The target was dihydrofolate reductase.

Target sequence: MAHVIGDRVRTLVDAPAGWPGAASFPAGTEGTVSGLPVKPSTDYGVVLDGDPDQLPASYEPDEITAAD

Starting nanobody, numbered sequentially along the chain: QVQLQESGGGLVQPGGSLRLSCAASGFTFSDYAMYWVRQAPGEGREWVSVIFWGGDLTYYADSVKGRFTIARDNVKNTLYLLMDSLKSDDTAVYYCAASLGWSPRHLGSAHWGQGTQVTVSS

Here is the predicted structure of the unmutated complex.
Amino acid sequence: MAHVIGDRVRTLVDAPAGWPGAASFPAGTEGTVSGLPVKPSTDYGVVLDGDPDQLPASYEPDEITAAD
Amino acid sequence: QVQLQESGGGLVQPGGSLRLSCAASGFTFSDYAMYWVRQAPGEGREWVSVIFWGGDLTYYADSVKGRFTIARDNVKNTLYLLMDSLKSDDTAVYYCAASLGWSPRHLGSAHWGQGTQVTVSS
């Protein structure tokens, strides 16, 4: 599944409080794709709704899905 | 083997400045997001700043915005933190860290340096 910058997505895994993006975000949190994979990583950068730091959190393609 | 070595820490008075460096080897530096993280005595680690790949994309914790500047030199494989207007609250061990991809969700997915002590005291 391919995403583009600006896409709304929903996470399929928990993003527990940790390094960086320290706020805890459960699976099902919505966010906006703000970064595309940069090889050798396959991860998207997703800015999660409610993240006070607004950092692009790293999610594998199968860890996010289109938000309806 | 991955190595990160911080330097440039020291004792400085409030309002002073320091420049931290982090020398990197054993990995393709330009592929990694680079972080400064600090840990004050008796506290957990706190992210300070991140700089992605080519250096055009940077983020700062609210507590350091306007006072700290992160930079990287992908030719010399070196990360920098320019710290101005230092406060006693900035006293901590400062670590550099490297992570592939965007911001990691777990502390264990990054490579870490050994840290350099910054002490801000009159």
């Amino acid at each position: 599944m391919a995403h583009v910058i600006g896409d709304r997505v929903r996470t399929l895994v928990d993003a527990p409080a940790g390094w960086p993006g320290a706020a805890s975000f459960p699976a099902g949190t919505e966010g906006t794709v703000s970064g595309l994979p940069v090889k050798p990583s396959t991860d998207y950068g997703v800015v999660l709704d409610g993240d006070p730091d607004q950092l692009p959190a790293s999610y594998e393609p199968d860890e996010i899905t289109a938000a309806d | 083997q991955v190595q990160l070595q911080e330097s440039g820490g020291g004792l400085v008075q409030p309002g002073g400045s320091l420049r931290l460096s982090c020398a990197a080897s054993g990995f393709t530096f330009s592929d990694y997001a680079m972080y400064w993280v600090r840990q004050a005595p008796g506290e957990g680690r706190e992210w300070v700043s991140v700089i992605f790949w080519g250096g055009d994309l940077t983020y700062y914790a609210d507590s350091v915005k306007g006072r700290f500047t992160i930079a990287r030199d992908n030719v010399k494989n070196t990360l920098y933190l320019l710290m101005d207007s230092l406060k006693s609250d900035d006293t901590a061990v400062y670590y550099c860290a490297a992570s592939l991809g965007w911001s990691p969700r777990h502390l264990g997915s990054a490579h870490w340096g050994q840290g350099t002590q910054v002490t801000v005291s009159s």

All structures and binding outcomes here were predicted by computer, not measured.

## Round 1: W102M

Under W102M, in the binder's CDR3 loop, predicted affinity fell far below that of the starting design, the first reference. Trp102 had rested against target Gly35, Tyr44, Gly45, Pro56 and Ser58, and hydrogen-bonded to the target's Leu36 backbone. With methionine, the binder could not be placed reliably. A thin, flexible side chain probably could not stand in for the broad indole ring.

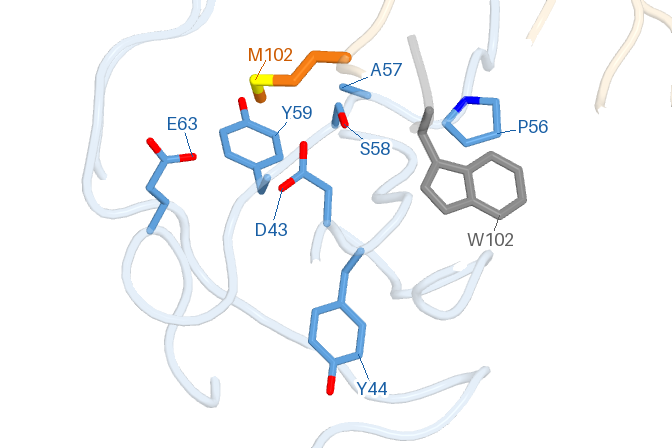
W102M, laid onto the earlier pose near target Tyr44, Pro56 and Ser58, with the old side chain gray, the new one orange and target residues blue. These views use one predicted model apiece and draw its polar contacts as dashes; a bond that most other predictions lack is treated as absent in the text.

## Round 2: F52Y

Computed against the reference, the CDR2 replacement F52Y was positive for binding, and it was carried forward. Phe52 had made no lasting contact, and tyrosine, with its added hydroxyl, only grazed target Pro56. Elsewhere, binder Arg45 met target Pro20, while binder Ser103 settled against target Ala57 and rearranged its hydrogen bonds. The benefit may therefore have been indirect.

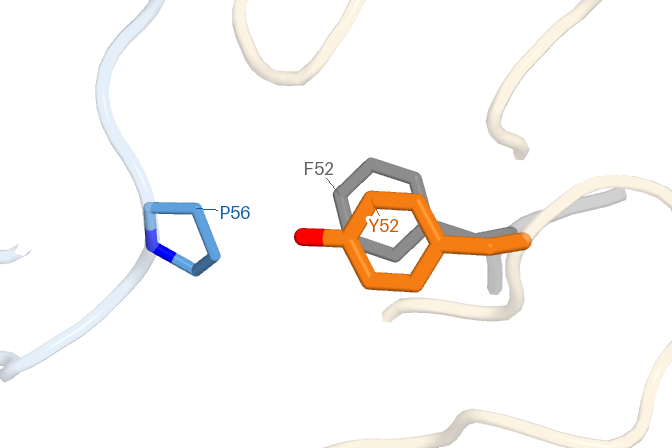
F52Y beside target Pro56.

## Round 3: W53L

Benchmarked against the reference, the W53L variant ranked far lower for predicted binding. Both side chains at this CDR2 position lay against target Val38, so the contacts did not explain the loss. Leucine may have covered less surface or supported the loop less well.

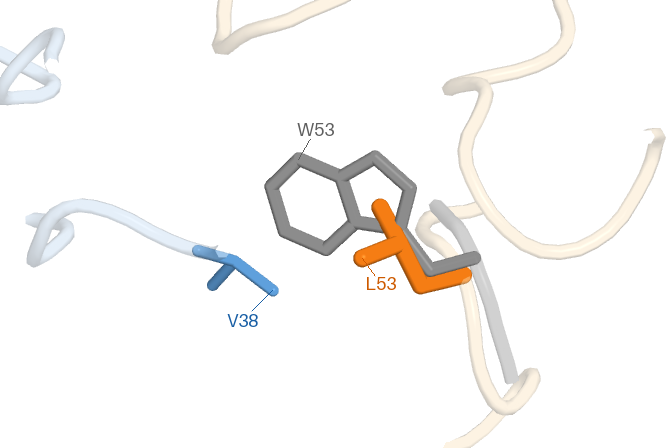
W53L beside target Val38.

## Round 4: W102H and L107Y

The variant with W102H and L107Y, both in CDR3, was predicted to perform far worse than the reference. Trp102 had covered the patch around target Tyr44, and Leu107 had touched target Trp19 and Pro20. No dependable binding arrangement remained, and this round alone could not separate the replacements.

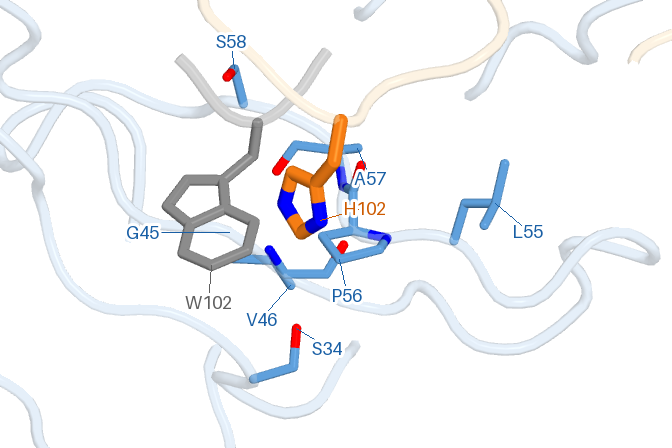
W102H, laid onto the earlier pose near target Gly45, Pro56 and Ser58.

## Round 5: L107F

Modelled binding after L107F was about level with the reference, which stayed unchanged. Phenylalanine kept leucine's contacts with target Trp19 and Pro20, as suited another nonpolar side chain. A new main-chain hydrogen bond with target Ala17 brought no evident advantage.

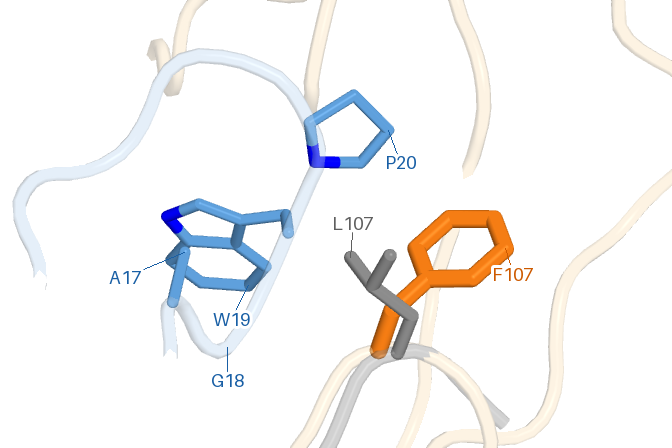
L107F beside target Ala17, Gly18, Trp19 and Pro20.

## Round 6: V50W and L107F

Under V50W and L107F, predicted affinity dropped sharply. Val50, in CDR2, had brushed target Leu55, but neither Trp50 nor Phe107 kept a stable hold on the target. Because L107F alone had been neutral, the likely cause was the bulky Trp50, which perhaps shifted how the binder sat.

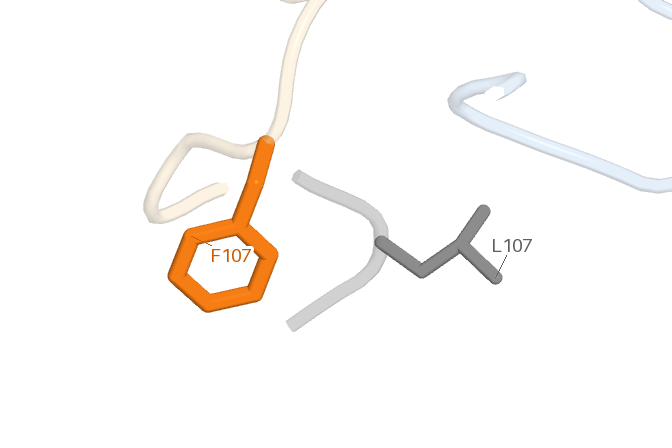
L107F, with the old binder laid onto the new pose and no target residue close enough to draw.

## Round 7: P104T and L107S

Computed against the reference, the CDR3 pair P104T and L107S was strongly negative for binding. Position 104 traded target Gly18 for Trp19, while the small, polar Ser107 lost leucine's packing on target Trp19 and Pro20. Binder Arg105 also switched salt bridges, from target Asp43 and Glu63 to Asp51 and Asp53, suggesting a wider repositioning.

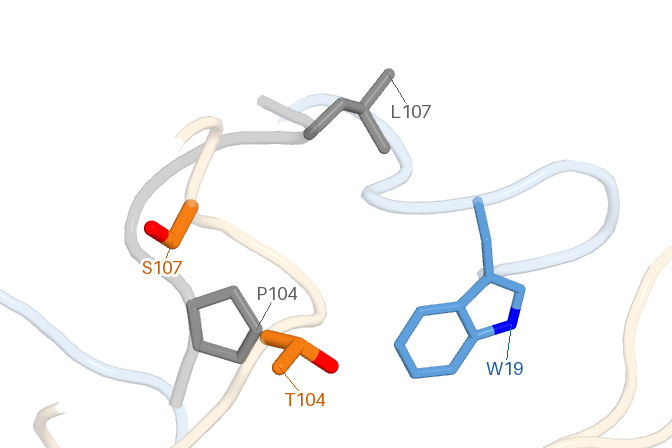
P104T and L107S near target Trp19, with the old binder laid onto the new pose.

## Round 8: L100D and W102F

The variant carrying L100D and W102F ranked far below the reference for predicted binding. Leu100, in CDR3, had leaned on target Pro40, whereas the charged aspartate only skimmed target Ser41. Phe102 preserved much of tryptophan's packing but, lacking a ring NH, lost the hydrogen bond to the target's Leu36 backbone. Either loss could have mattered.

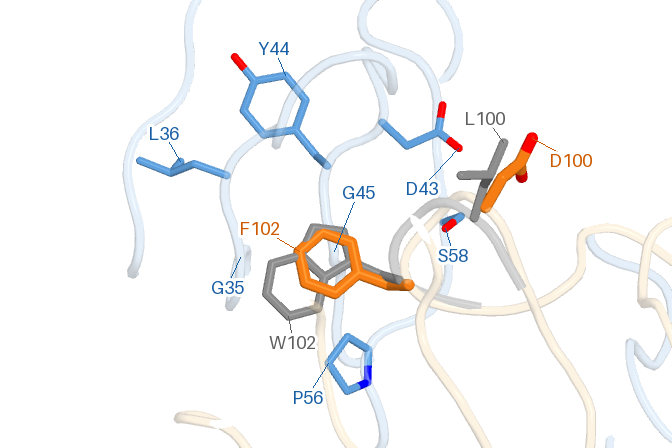
L100D and W102F with target Gly35, Leu36, Tyr44 and Pro56.

## Round 9: Y52L and S103D

With Y52L and S103D, the binder was predicted to perform much worse than the reference. Tyr52 had only grazed target Pro56, but Ser103, in CDR3, had fitted against target Ala57 and hydrogen-bonded with target Ser58. The variant found no trustworthy placement. Burying a charge there may have been costly, although the loss of Tyr52 could also have contributed.

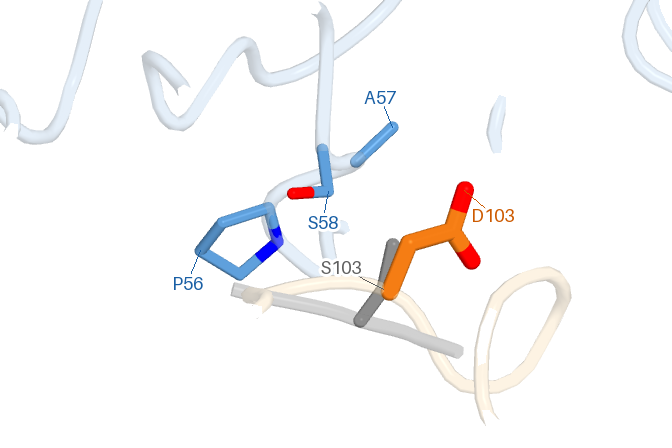
S103D beside target Pro56, Ala57 and Ser58.

## Round 10: W53Y and R105Y

Modelled binding after W53Y and R105Y was far weaker than that of the reference. Tyr53 still reached target Val38. In CDR3, Arg105 had formed salt bridges with target Asp43 and Glu63, whereas the neutral tyrosine lay against target Gly18 and Ala57. Lost charge pairing was a plausible cause, but round 3 had shown that position 53 was sensitive too.

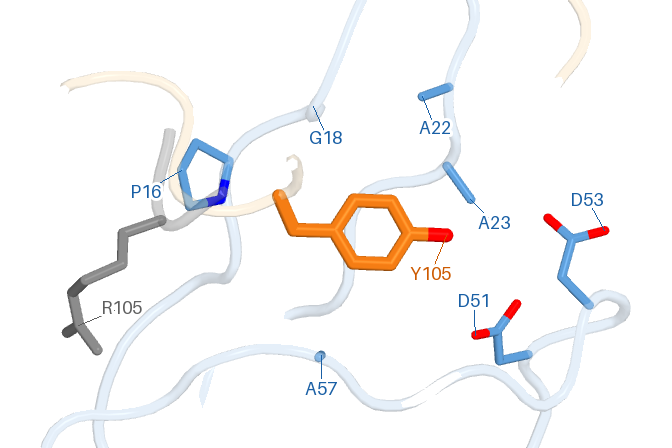
R105Y near target Gly18 and Ala57, with the old binder laid onto the new pose.

## Round 11: Y35H

Under Y35H, in CDR1, predicted affinity moved steeply downward. Tyr35 had pressed against target Trp19, while histidine made no persistent contact, and binder Trp47 lost its hydrogen bond to target Asp53. The smaller, more polar ring seemed a poor partner for the target's indole.

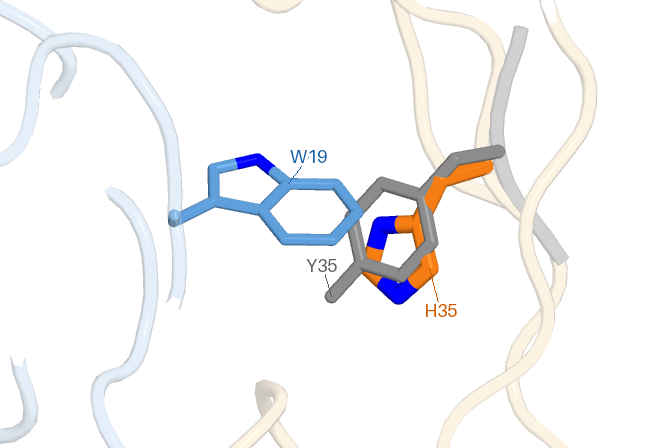
Y35H beside target Trp19.

## Round 12: W102H

Computed on its own against the reference, W102H was strongly negative for binding. No reliable complex emerged, so this replacement could by itself have accounted for round 4. Histidine offered a ring and an NH, but probably lacked the reach to cover target Gly35, Tyr44, Gly45 and Pro56 while bonding to Leu36.

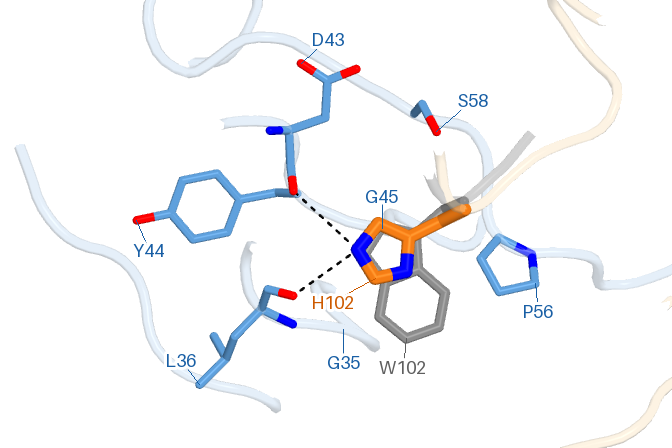
W102H among target Gly35, Leu36, Tyr44 and Pro56.

## Round 13: Y35V and S103L

Benchmarked against the reference, the variant with Y35V and S103L ranked lower for predicted binding. Val35 still touched target Trp19. Leu103 packed against target Trp19 and Leu55 instead of Ala57, keeping a main-chain bond with Ser58. However, binder Trp102 lost its hydrogen bond to target Ser58, and binder Arg105 its salt bridge with target Asp43. The new nonpolar contacts apparently did not compensate.

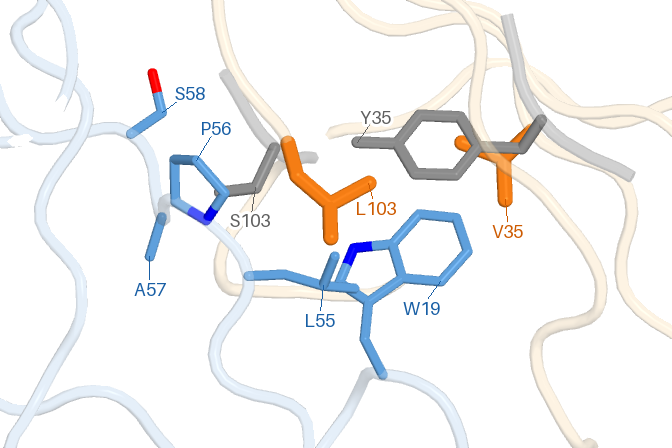
Y35V and S103L with target Trp19, Leu55, Ala57 and Ser58.

## Round 14: P104I and L107Y

The variant with P104I and L107Y was predicted to outperform the reference, and took its place. Ile104 kept proline's contact with target Gly18 and added Trp19. Tyr107 retained packing on target Trp19, though not Pro20, and formed a main-chain hydrogen bond with Gly18. Together they probably covered this target loop better, but neither was tested alone.

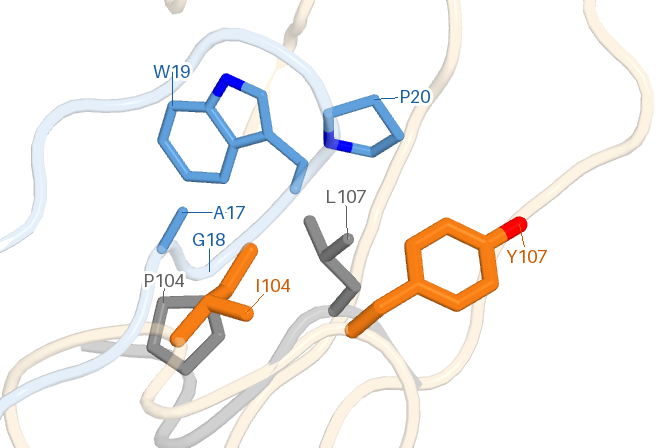
P104I and L107Y beside target Ala17, Gly18, Trp19 and Pro20.

## Round 15: S99F and H106T

Modelled binding after the CDR3 replacements S99F and H106T was better than that of the reference, and both were kept. Position 99 had no consistent target contact before or after. His106 had lightly touched target Ala17 and Gly18, and threonine brushed only Gly18. Binder Tyr35 gained packing on target Leu55, so the effect may have been indirect, but the contacts gave no clear explanation.

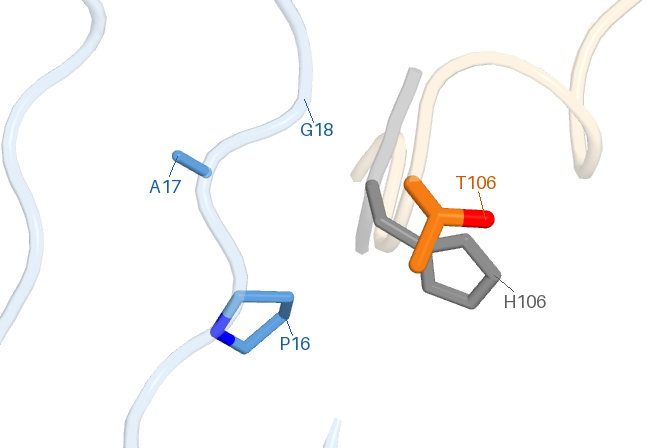
H106T near target Pro16, Ala17 and Gly18.

## Round 16: I104S and Y107L

Under I104S and Y107L, predicted affinity fell a long way. Ser104 lost isoleucine's contact with target Trp19 and scarcely reached Gly18. Tyr107 by then only grazed target Gly18, and leucine held no lasting contact. Binder Tyr35 also left target Leu55, and binder Leu100 left target Pro40, suggesting that the smaller pair loosened the wider interface.

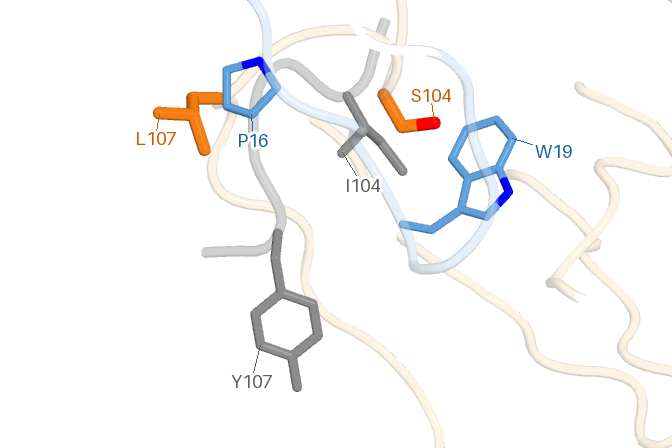
I104S and Y107L near target Pro16 and Trp19, with the old binder laid onto the new pose.

## Round 17: G101E

Computed against the reference, G101E was negative for binding. This CDR3 glycine had sat lightly against target Ser41, Asp43 and Ser58. Glutamate pressed a negative charge against target Asp43, probably causing repulsion, and binder Asp31 and Leu100 lost contact with target Pro40.

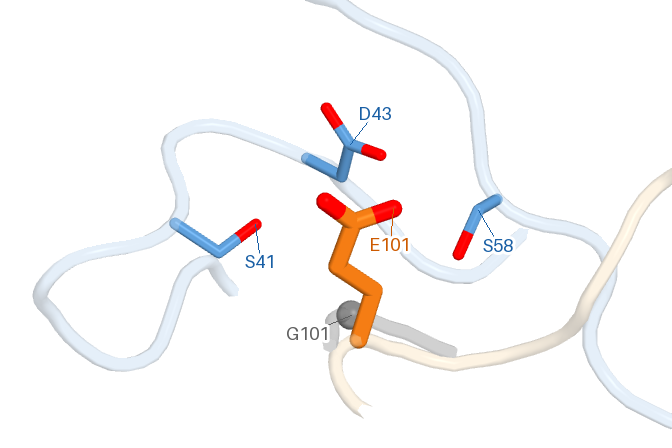
G101E beside target Ser41, Asp43 and Ser58.

## Round 18: Y35K and S103I

The variant with Y35K and S103I ranked far below the reference for predicted binding. Tyr35 had lain against target Trp19 and Leu55, and Ser103 against target Ala57 and Ser58, but the new binder had no convincing placement. A charge beside nonpolar residues, a branched side chain in serine's small space, or both may have been responsible.

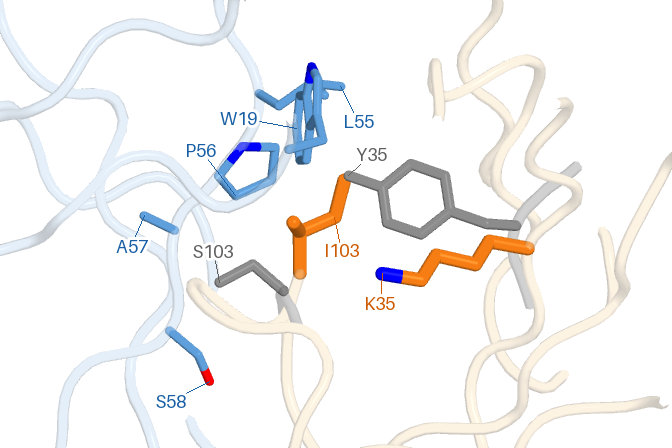
Y35K and S103I with target Trp19, Leu55, Ala57 and Ser58.

## The final design

The best design came from round 15. It carried F52Y, S99F, P104I, H106T and L107Y, had a confidently modelled interface, and ranked far above the start for predicted binding.

Final sequence: QVQLQESGGGLVQPGGSLRLSCAASGFTFSDYAMYWVRQAPGEGREWVSVIYWGGDLTYYADSVKGRFTIARDNVKNTLYLLMDSLKSDDTAVYYCAAFLGWSIRTYGSAHWGQGTQVTVSS

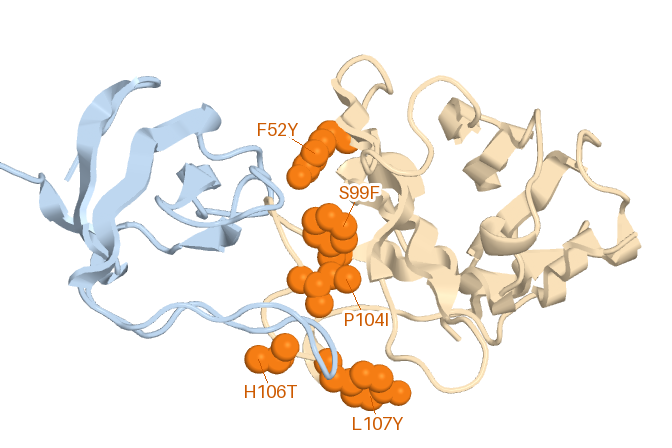
The final complex, with the target pale blue, the binder pale orange and side chains that differ from the start as orange spheres.

## What the predictions favored

The predictions most clearly favored large aromatic side chains on the binder: Trp102 on the patch around target Tyr44, Trp53 on target Val38, and Tyr35 on target Trp19 and Leu55. Evidence from paired replacements also supported nonpolar Leu100 on target Pro40, small Ser103 along target Ala57 and Ser58, positive Arg105 near target Glu60 and Glu63, and bulky Ile104 with Tyr107 by the target's Trp19 loop. Binder Tyr52, and Phe99 together with Thr106, helped despite little direct contact.

The changes to avoid were shrinking the aromatic residues at binder positions 35, 53 and 102, crowding position 50, and placing an acidic side chain beside target Asp43. Pairs that put serine at binder position 104 or 107, or a charge at 35, 100 or 103, were also strongly disfavored.